Fitting a nanobody to a PIN domain ribonuclease

A protein surface that mixes oily and charged side chains poses an awkward problem: a binder has to cover the former without stranding the latter away from water. This site, on a ribonuclease PIN domain-containing protein from Methanobacteriaceae, set helical leucines, valines and isoleucines among lysines and a glutamate, near cysteine-bearing loops. The structures and outcomes below are all model predictions, untested by experiment.

The target sequence: MQNRVYVLDASAIIGGFYSKKTMNFTTSDVTSEIKDLKSKIMLQSAIEDGHIEIQDPDSEGVEKLGKVLRESGDILRLSDVDKNIIALAVTLKNKGFNPTLVTDDYSMQNVLKIIGMPYRSVLTEGIKEIVGWVKICKGCKKKYPPEYKFDECEICGTRVIRKRVKKNR

The starting nanobody: QVQLVESGGGLVQPGGSLRLSCVASGFTFSVIRTNWFRQAPGKEREFVAGVNYLFDTTYYADSVKGRFTVSRDDAKNTVYLQMNSLKPEDTGVYYCKREGLLPSDSLWGQGTQVTVSS

Here is the predicted structure of the unmutated complex.
Amino acid sequence: MQNRVYVLDASAIIGGFYSKKTMNFTTSDVTSEIKDLKSKIMLQSAIEDGHIEIQDPDSEGVEKLGKVLRESGDILRLSDVDKNIIALAVTLKNKGFNPTLVTDDYSMQNVLKIIGMPYRSVLTEGIKEIVGWVKICKGCKKKYPPEYKFDECEICGTRVIRKRVKKNR
Amino acid sequence: QVQLVESGGGLVQPGGSLRLSCVASGFTFSVIRTNWFRQAPGKEREFVAGVNYLFDTTYYADSVKGRFTVSRDDAKNTVYLQMNSLKPEDTGVYYCKREGLLPSDSLWGQGTQVTVSS
Repeated sequence: MQNRVYVLDASAIIGGFYSKKTMNFTTSDVTSEIKDLKSKIMLQSAIEDGHIEIQDPDSEGVEKLGKVLRESGDILRLSDVDKNIIALAVTLKNKGFNPTLVTDDYSMQNVLKIIGMPYRSVLTEGIKEIVGWVKICKGCKKKYPPEYKFDECEICGTRVIRKRVKKNR
Repeated sequence: QVQLVESGGGLVQPGGSLRLSCVASGFTFSVIRTNWFRQAPGKEREFVAGVNYLFDTTYYADSVKGRFTVSRDDAKNTVYLQMNSLKPEDTGVYYCKREGLLPSDSLWGQGTQVTVSS
């Protein structure tokens, strides 16, 4: 469907999940929960590259979700951060996006199933892109096979580097 | 008392229209969704259409998409099912079900008969 987006909780970010084809959103308080240095560097890089956007839920999303949870919140055992990331998904849905919340948290998945919010696990097999490598001249852009043995382009002499390419299939 | 009551069923010719109402009274749980189901004689109850209150979205079984429309009037605590271009295979008892966040937050109505016959 058009306007598909991902909403990432802390487990998704720690697991290294984000899409390069679809916008990824997370909340400011989820980013504050990321303590692991590797995950912080990945997150910062993804934000700088425009793949992840930090956006907090609007008041309507918070109110709608809060109304539902006030009667059942203790039974569902959701943290304030968890409630906030779900509220962002509701906010995006109300704005015309089609969000899928990415999380490995079982309690979160159970709530998402009950309320009817699309969700998925952070499974590397389910989000893995098949990636190949070529070598490319930085100057003239001539492409070489991965087994090309030299550091320099045979045409212009400029440095040849490895470059990741997306394989179709 | 908590009640969920369907109305608006009846006998109609193929191609005709009916509007069903599902009225709730005495509700004590916040509703996430209201779904319409139908059951023909000798068949299992099947999903028809519904609304999710959290997302303000409606959704439909393939067999009714484009012909049926769900709407709601929150002031009257009512959900409607507008049924257009009715076919004999739409015949059955139509039920609404309201669901909240917990498994115990579930309520069925008693049903209303829809008969499509020439």

Numbering runs sequentially along each chain, without an antibody scheme. A script chose the nanobody mutations, and each trial was compared with the running best.

The first trial made I32L in CDR1 and F55L in CDR2, which together are expected to help. Leu32 kept isoleucine's contacts with target Val68 and Ile115 and added Ile114, perhaps because its branch lies farther from the backbone. Leu55 stayed on target Gly116 and Met117 but gave up Val90 and Lys93. The nanobody's Ser30 also gained a hydrogen bond to target Arg70. Both mutations were carried forward.

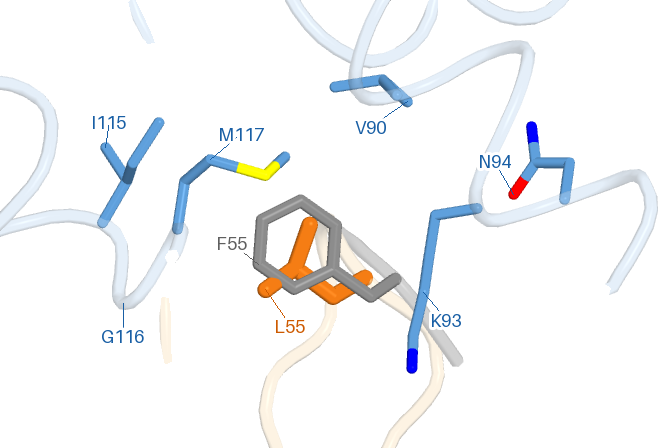
F55L beside target Val90, Lys93, Gly116 and Met117, with the old side chain gray, the new one orange and target residues blue. Here and below, any dashes link polar atoms that lie close in one sampled model; a bond that most other predictions lack is treated as absent in the text.

Next came F29M, N52Y and D56P, a combination expected to hurt badly. The variant could not be placed reliably on the target. Phe29 had only grazed target Arg70, but in CDR2, Asn52 had hydrogen-bonded to the target's Ile115 backbone and Asp56 had formed a salt bridge with Lys64. A bulky ring and a rigid, uncharged proline were probably poor substitutes.

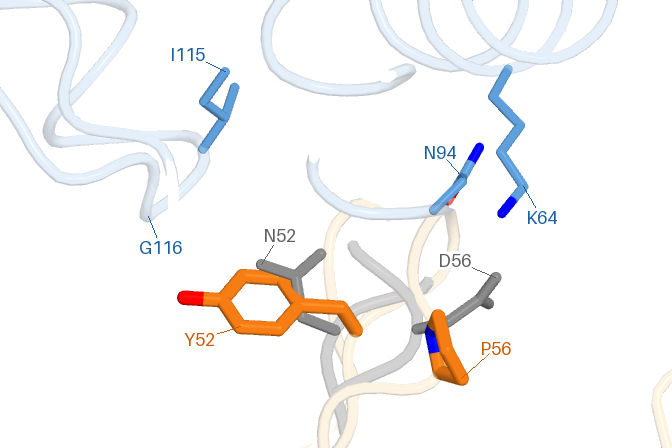
N52Y and D56P laid onto the earlier pose, near target Lys64 and Ile115.

L32G with R33N, both in CDR1, is expected to hurt considerably. Glycine left nothing to pack against target Val68, Ile114 and Ile115. Arg33 had hydrogen-bonded to the target's Ile114 backbone, whereas the shorter Asn33 bonded to that of Ile155 in a shifted pose. New contacts with target Val68 and Glu71 apparently did not compensate.

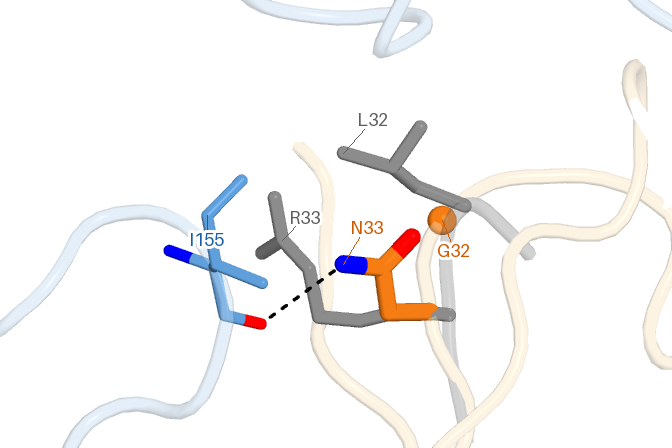
L32G and R33N near target Ile155, with the old binder laid onto the new pose.

The fourth trial paired L32F with D56N and is expected to hurt a great deal. Phe32 held target Ile114 and Ile115 but lost Val68, while neutral Asn56 forfeited the salt bridge to Lys64. The nanobody shifted, bringing its Phe47 against target Cys140 and Cys156 and its Tyr59 against Ile155. Either the larger ring or the missing charge could have been responsible.

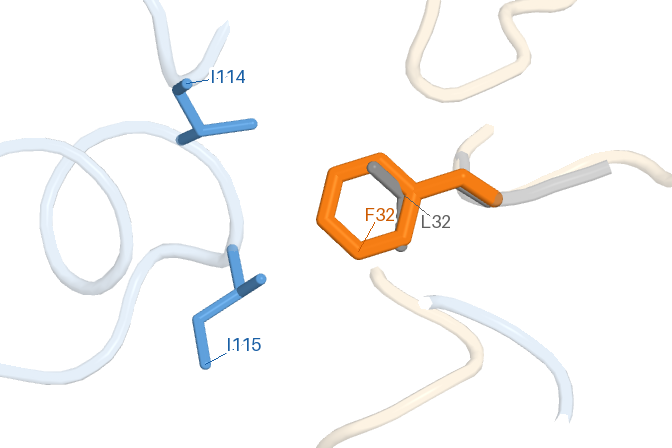
L32F beside target Ile114 and Ile115, with the old binder laid onto the new pose.

Together, F29S, L54F and L101V are expected to help. In CDR2, Phe54 covered the same target residues as leucine (Lys64, Leu65, Val68, Val90 and Ile115) and added a backbone hydrogen bond to Lys64. A broad ring plausibly filled this largely oily patch better. In CDR3, Val101 kept target Ser72 and traded Leu69, Leu76 and Ile114 for Val68 and Glu71. Ser29 only brushed Glu71, but the pose moved, and the nanobody's Ser30 now hydrogen-bonded to that glutamate instead of Lys67 and Arg70. This became the running best.

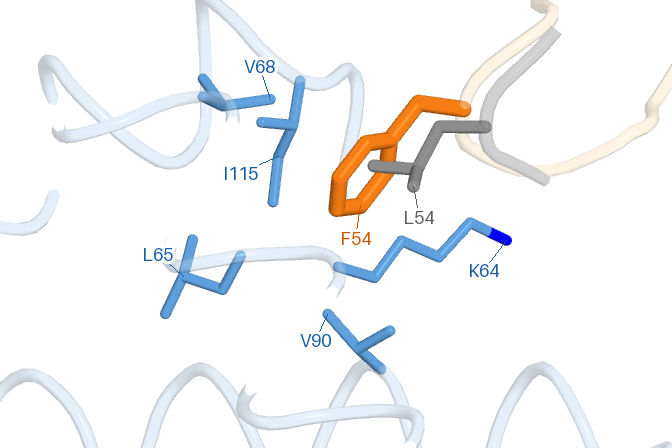
L54F among target Lys64, Leu65, Val68, Val90 and Ile115, with the old binder laid onto the new pose.

The sixth trial, N35F, F54Y and V101L, is expected to hurt substantially. Tyr54 kept most of phenylalanine's contacts but hydrogen-bonded to the target's Leu65 backbone instead of packing on that residue. Leu101 lost target Val68, and Phe35 lost asparagine's faint touch on Cys156. Burying a hydroxyl may have been costly, though these modest changes did not clearly explain the drop.

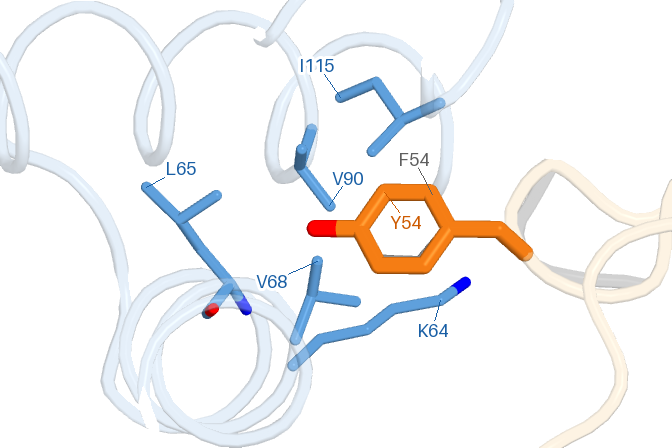
F54Y among target Lys64, Leu65, Val68, Val90 and Ile115.

S30Y and L32Y put two tyrosines in CDR1, and are expected to hurt severely. Tyr30 leaned on target Glu71 without either of serine's hydrogen bonds. Tyr32 scarcely reached target Ile114, where leucine had packed, and the nanobody's Val101 came off Val68. The rings may have been too bulky to let the loop settle.

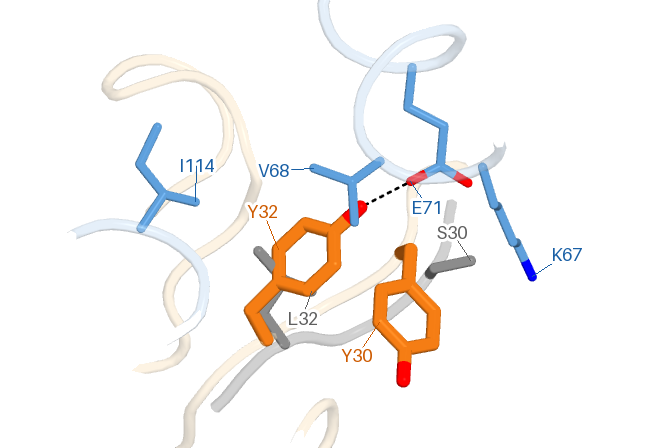
S30Y and L32Y near target Lys67, Val68, Glu71 and Ile114.

The eighth trial combined S30H, R33F and F54M, which are expected to hurt. His30 packed on target Glu71 and kept only the backbone hydrogen bond. Phe33, lacking a side-chain donor, could not replace arginine's bond to the target's Ile114 backbone. Flexible Met54 lost target Val68 while holding the rest of the patch.

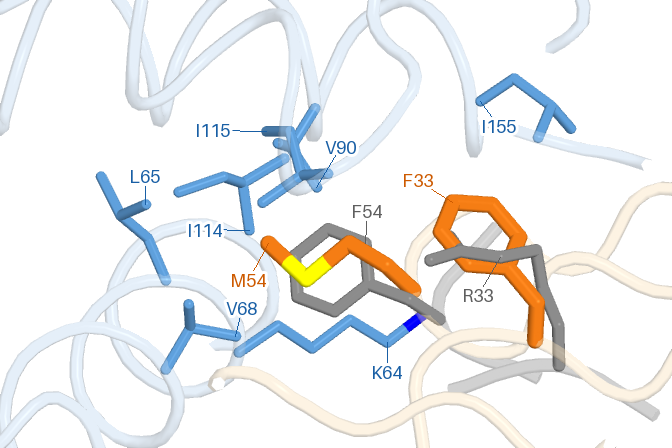
F54M and R33F near target Leu65, Val68, Val90, Ile114 and Ile115.

Then came S30I and D105G, a pair expected to help. Ile30 gave up serine's side-chain hydrogen bond to target Glu71, kept the backbone one, and packed against both Lys67 and Glu71. Charged residues have hydrocarbon stems, which a compact oily group can cover while leaving their tips in water. Position 105 in CDR3 made no lasting target contact before or after, though an indirect effect remained possible. Both mutations joined the running best.

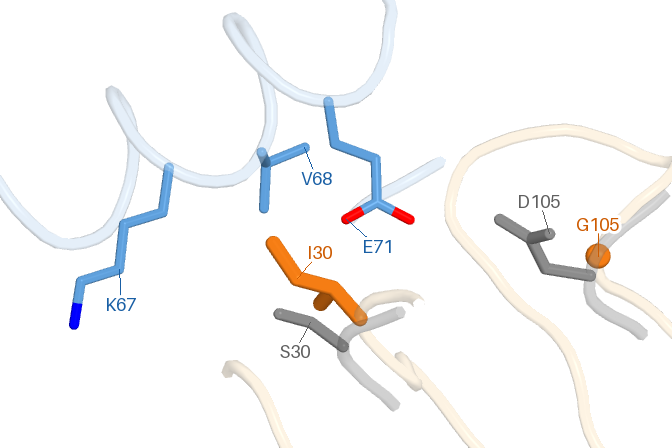
S30I and D105G, with target Lys67, Val68 and Glu71.

I30K with V101Y is expected to hurt greatly. No dependable pose emerged. Lysine replaced the isoleucine that had lain against target Lys67 and Glu71, and might have been repelled by the former. Tyrosine may have crowded valine's place on target Val68, Glu71 and Ser72.

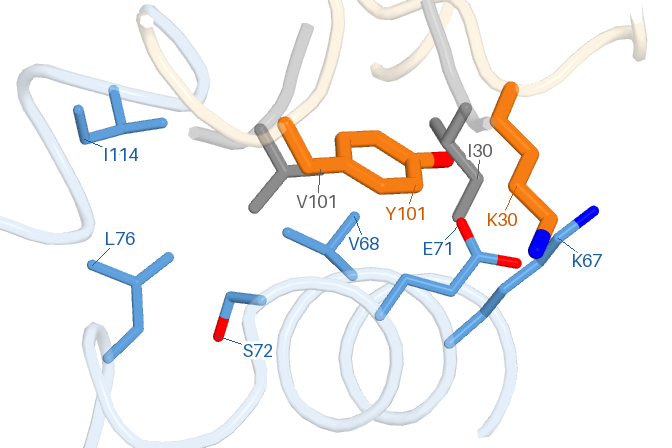
V101Y and I30K near target Lys67, Val68, Glu71 and Ser72.

The eleventh trial made F54M and V101F, and is expected to hurt markedly. Phe101 left target Glu71 but reached farther than valine, adding Leu69, Leu76, Val111 and Ile114. Met54 lost both target Leu65 and the backbone hydrogen bond to Lys64. The wider CDR3 footprint may have come at the expense of CDR2's fit.

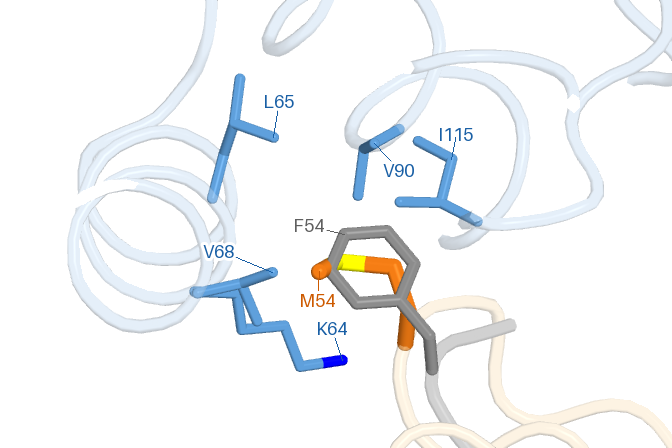
F54M among target Lys64, Leu65, Val68, Val90 and Ile115.

F54L and L55F restored the original residues at these CDR2 positions, a swap expected to hurt. Phe55 added target Val90 and Ile115 to leucine's contacts, but Leu54 withdrew from Leu65, Val68 and Val90. The ring seemed more useful at position 54, where it spanned several helical side chains.

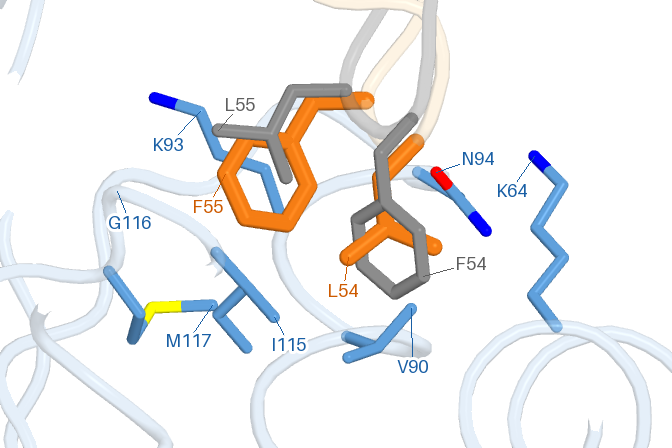
F54L and L55F near target Lys64, Val90, Lys93, Ile115 and Met117.

In the thirteenth trial, I30W, L32I and V101N are expected to hurt heavily. Trp30 and Ile32 both gained target Val68, although Trp30 bonded to Glu71 without isoleucine's backbone link. Asn101 exchanged all of valine's packing for a hydrogen bond to the target's Val68 backbone, possibly too little to pay for pulling an amide out of water.

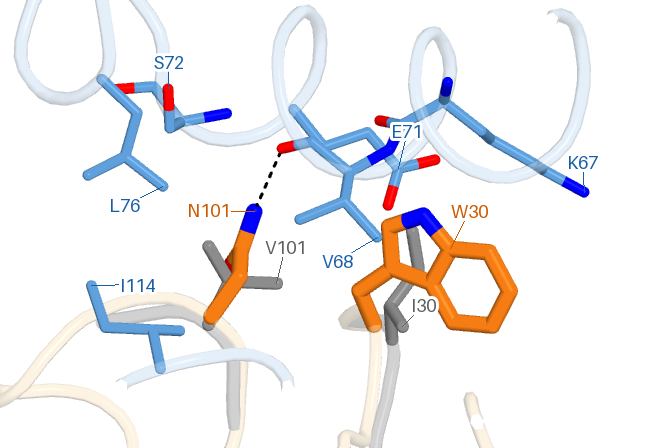
V101N and I30W near target Lys67, Val68, Glu71 and Ser72.

Pairing I30K with F54I is expected to hurt sharply. As in the earlier Lys30 trial, the model found no convincing arrangement, which cast suspicion on a positive charge beside target Lys67. Ile54 also removed the ring that had covered target Leu65, Val68 and Val90, so blame could not be assigned.

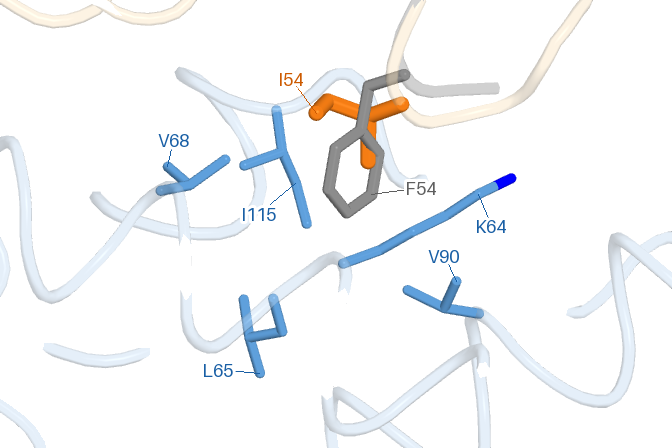
F54I among target Lys64, Leu65, Val68, Val90 and Ile115.

N52G and Y59S, both in CDR2, are expected to hurt a lot. Gly52 lost the hydrogen bond to the target's Ile115 backbone, and Ser59 no longer reached Ile155, where tyrosine had packed. The nanobody's Arg33 also lost its bond to target Ile114, suggesting that these neighboring anchors supported each other.

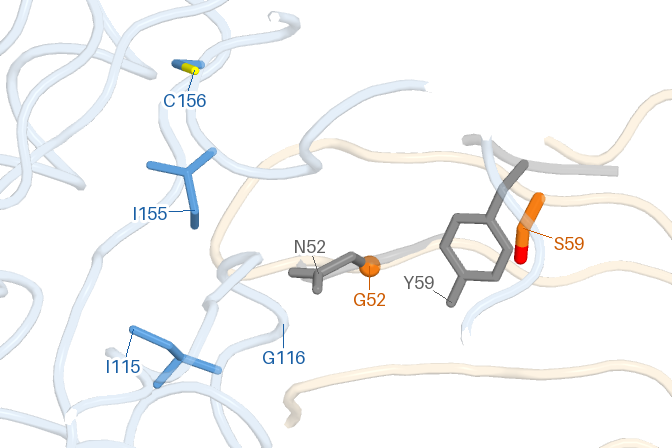
N52G and Y59S near target Ile115, Gly116, Ile155 and Cys156.

The best design overall came from the ninth trial and carried F29S, S30I, I32L, L54F, F55L, L101V and D105G. It was predicted to be far better than the start, with a confidently modelled interface.

Its sequence: QVQLVESGGGLVQPGGSLRLSCVASGFTSIVLRTNWFRQAPGKEREFVAGVNYFLDTTYYADSVKGRFTVSRDDAKNTVYLQMNSLKPEDTGVYYCKREGVLPSGSLWGQGTQVTVSS

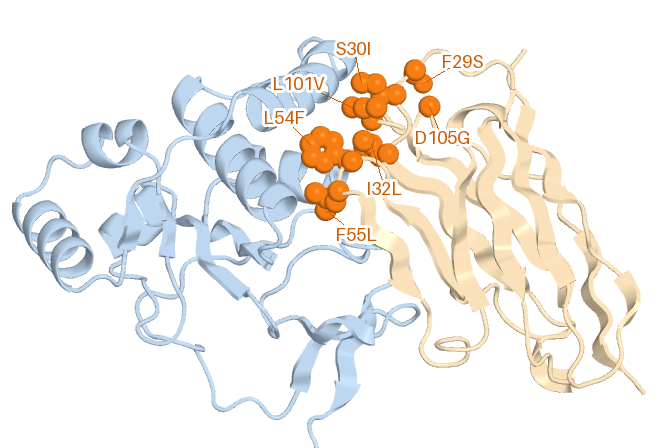
The final complex, with the target pale blue, the binder pale orange and side chains that differ from the start as orange spheres.

Because mutations always came in groups, the preferences for individual positions are inferences. The predictions favor phenylalanine at nanobody position 54, over target Leu65, Val68, Val90 and Ile115, with moderate-sized oily residues around it: Leu55 on Gly116 and Met117, Leu32 on Ile114, Ile30 along Lys67 and Glu71, and Val101 on Val68, Glu71 and Ser72.

They also favor keeping the nanobody's Arg33 and Asn52 as hydrogen-bond partners for the target's Ile114 and Ile115 backbone, along with Tyr59 on Ile155 and probably Asp56. Leu102 on target Ile75, and the framework's Phe47 on Cys140 and Cys156 and Glu44 paired with Lys138 and Arg159, completed the modelled interface but were never varied. The predictions argue against lysine at 30, rings at 30, 32 or 101, asparagine at 101, and glycine at 32 or 52. At this site they reward a ring in one place and compact side chains around it, more than simply touching extra target residues.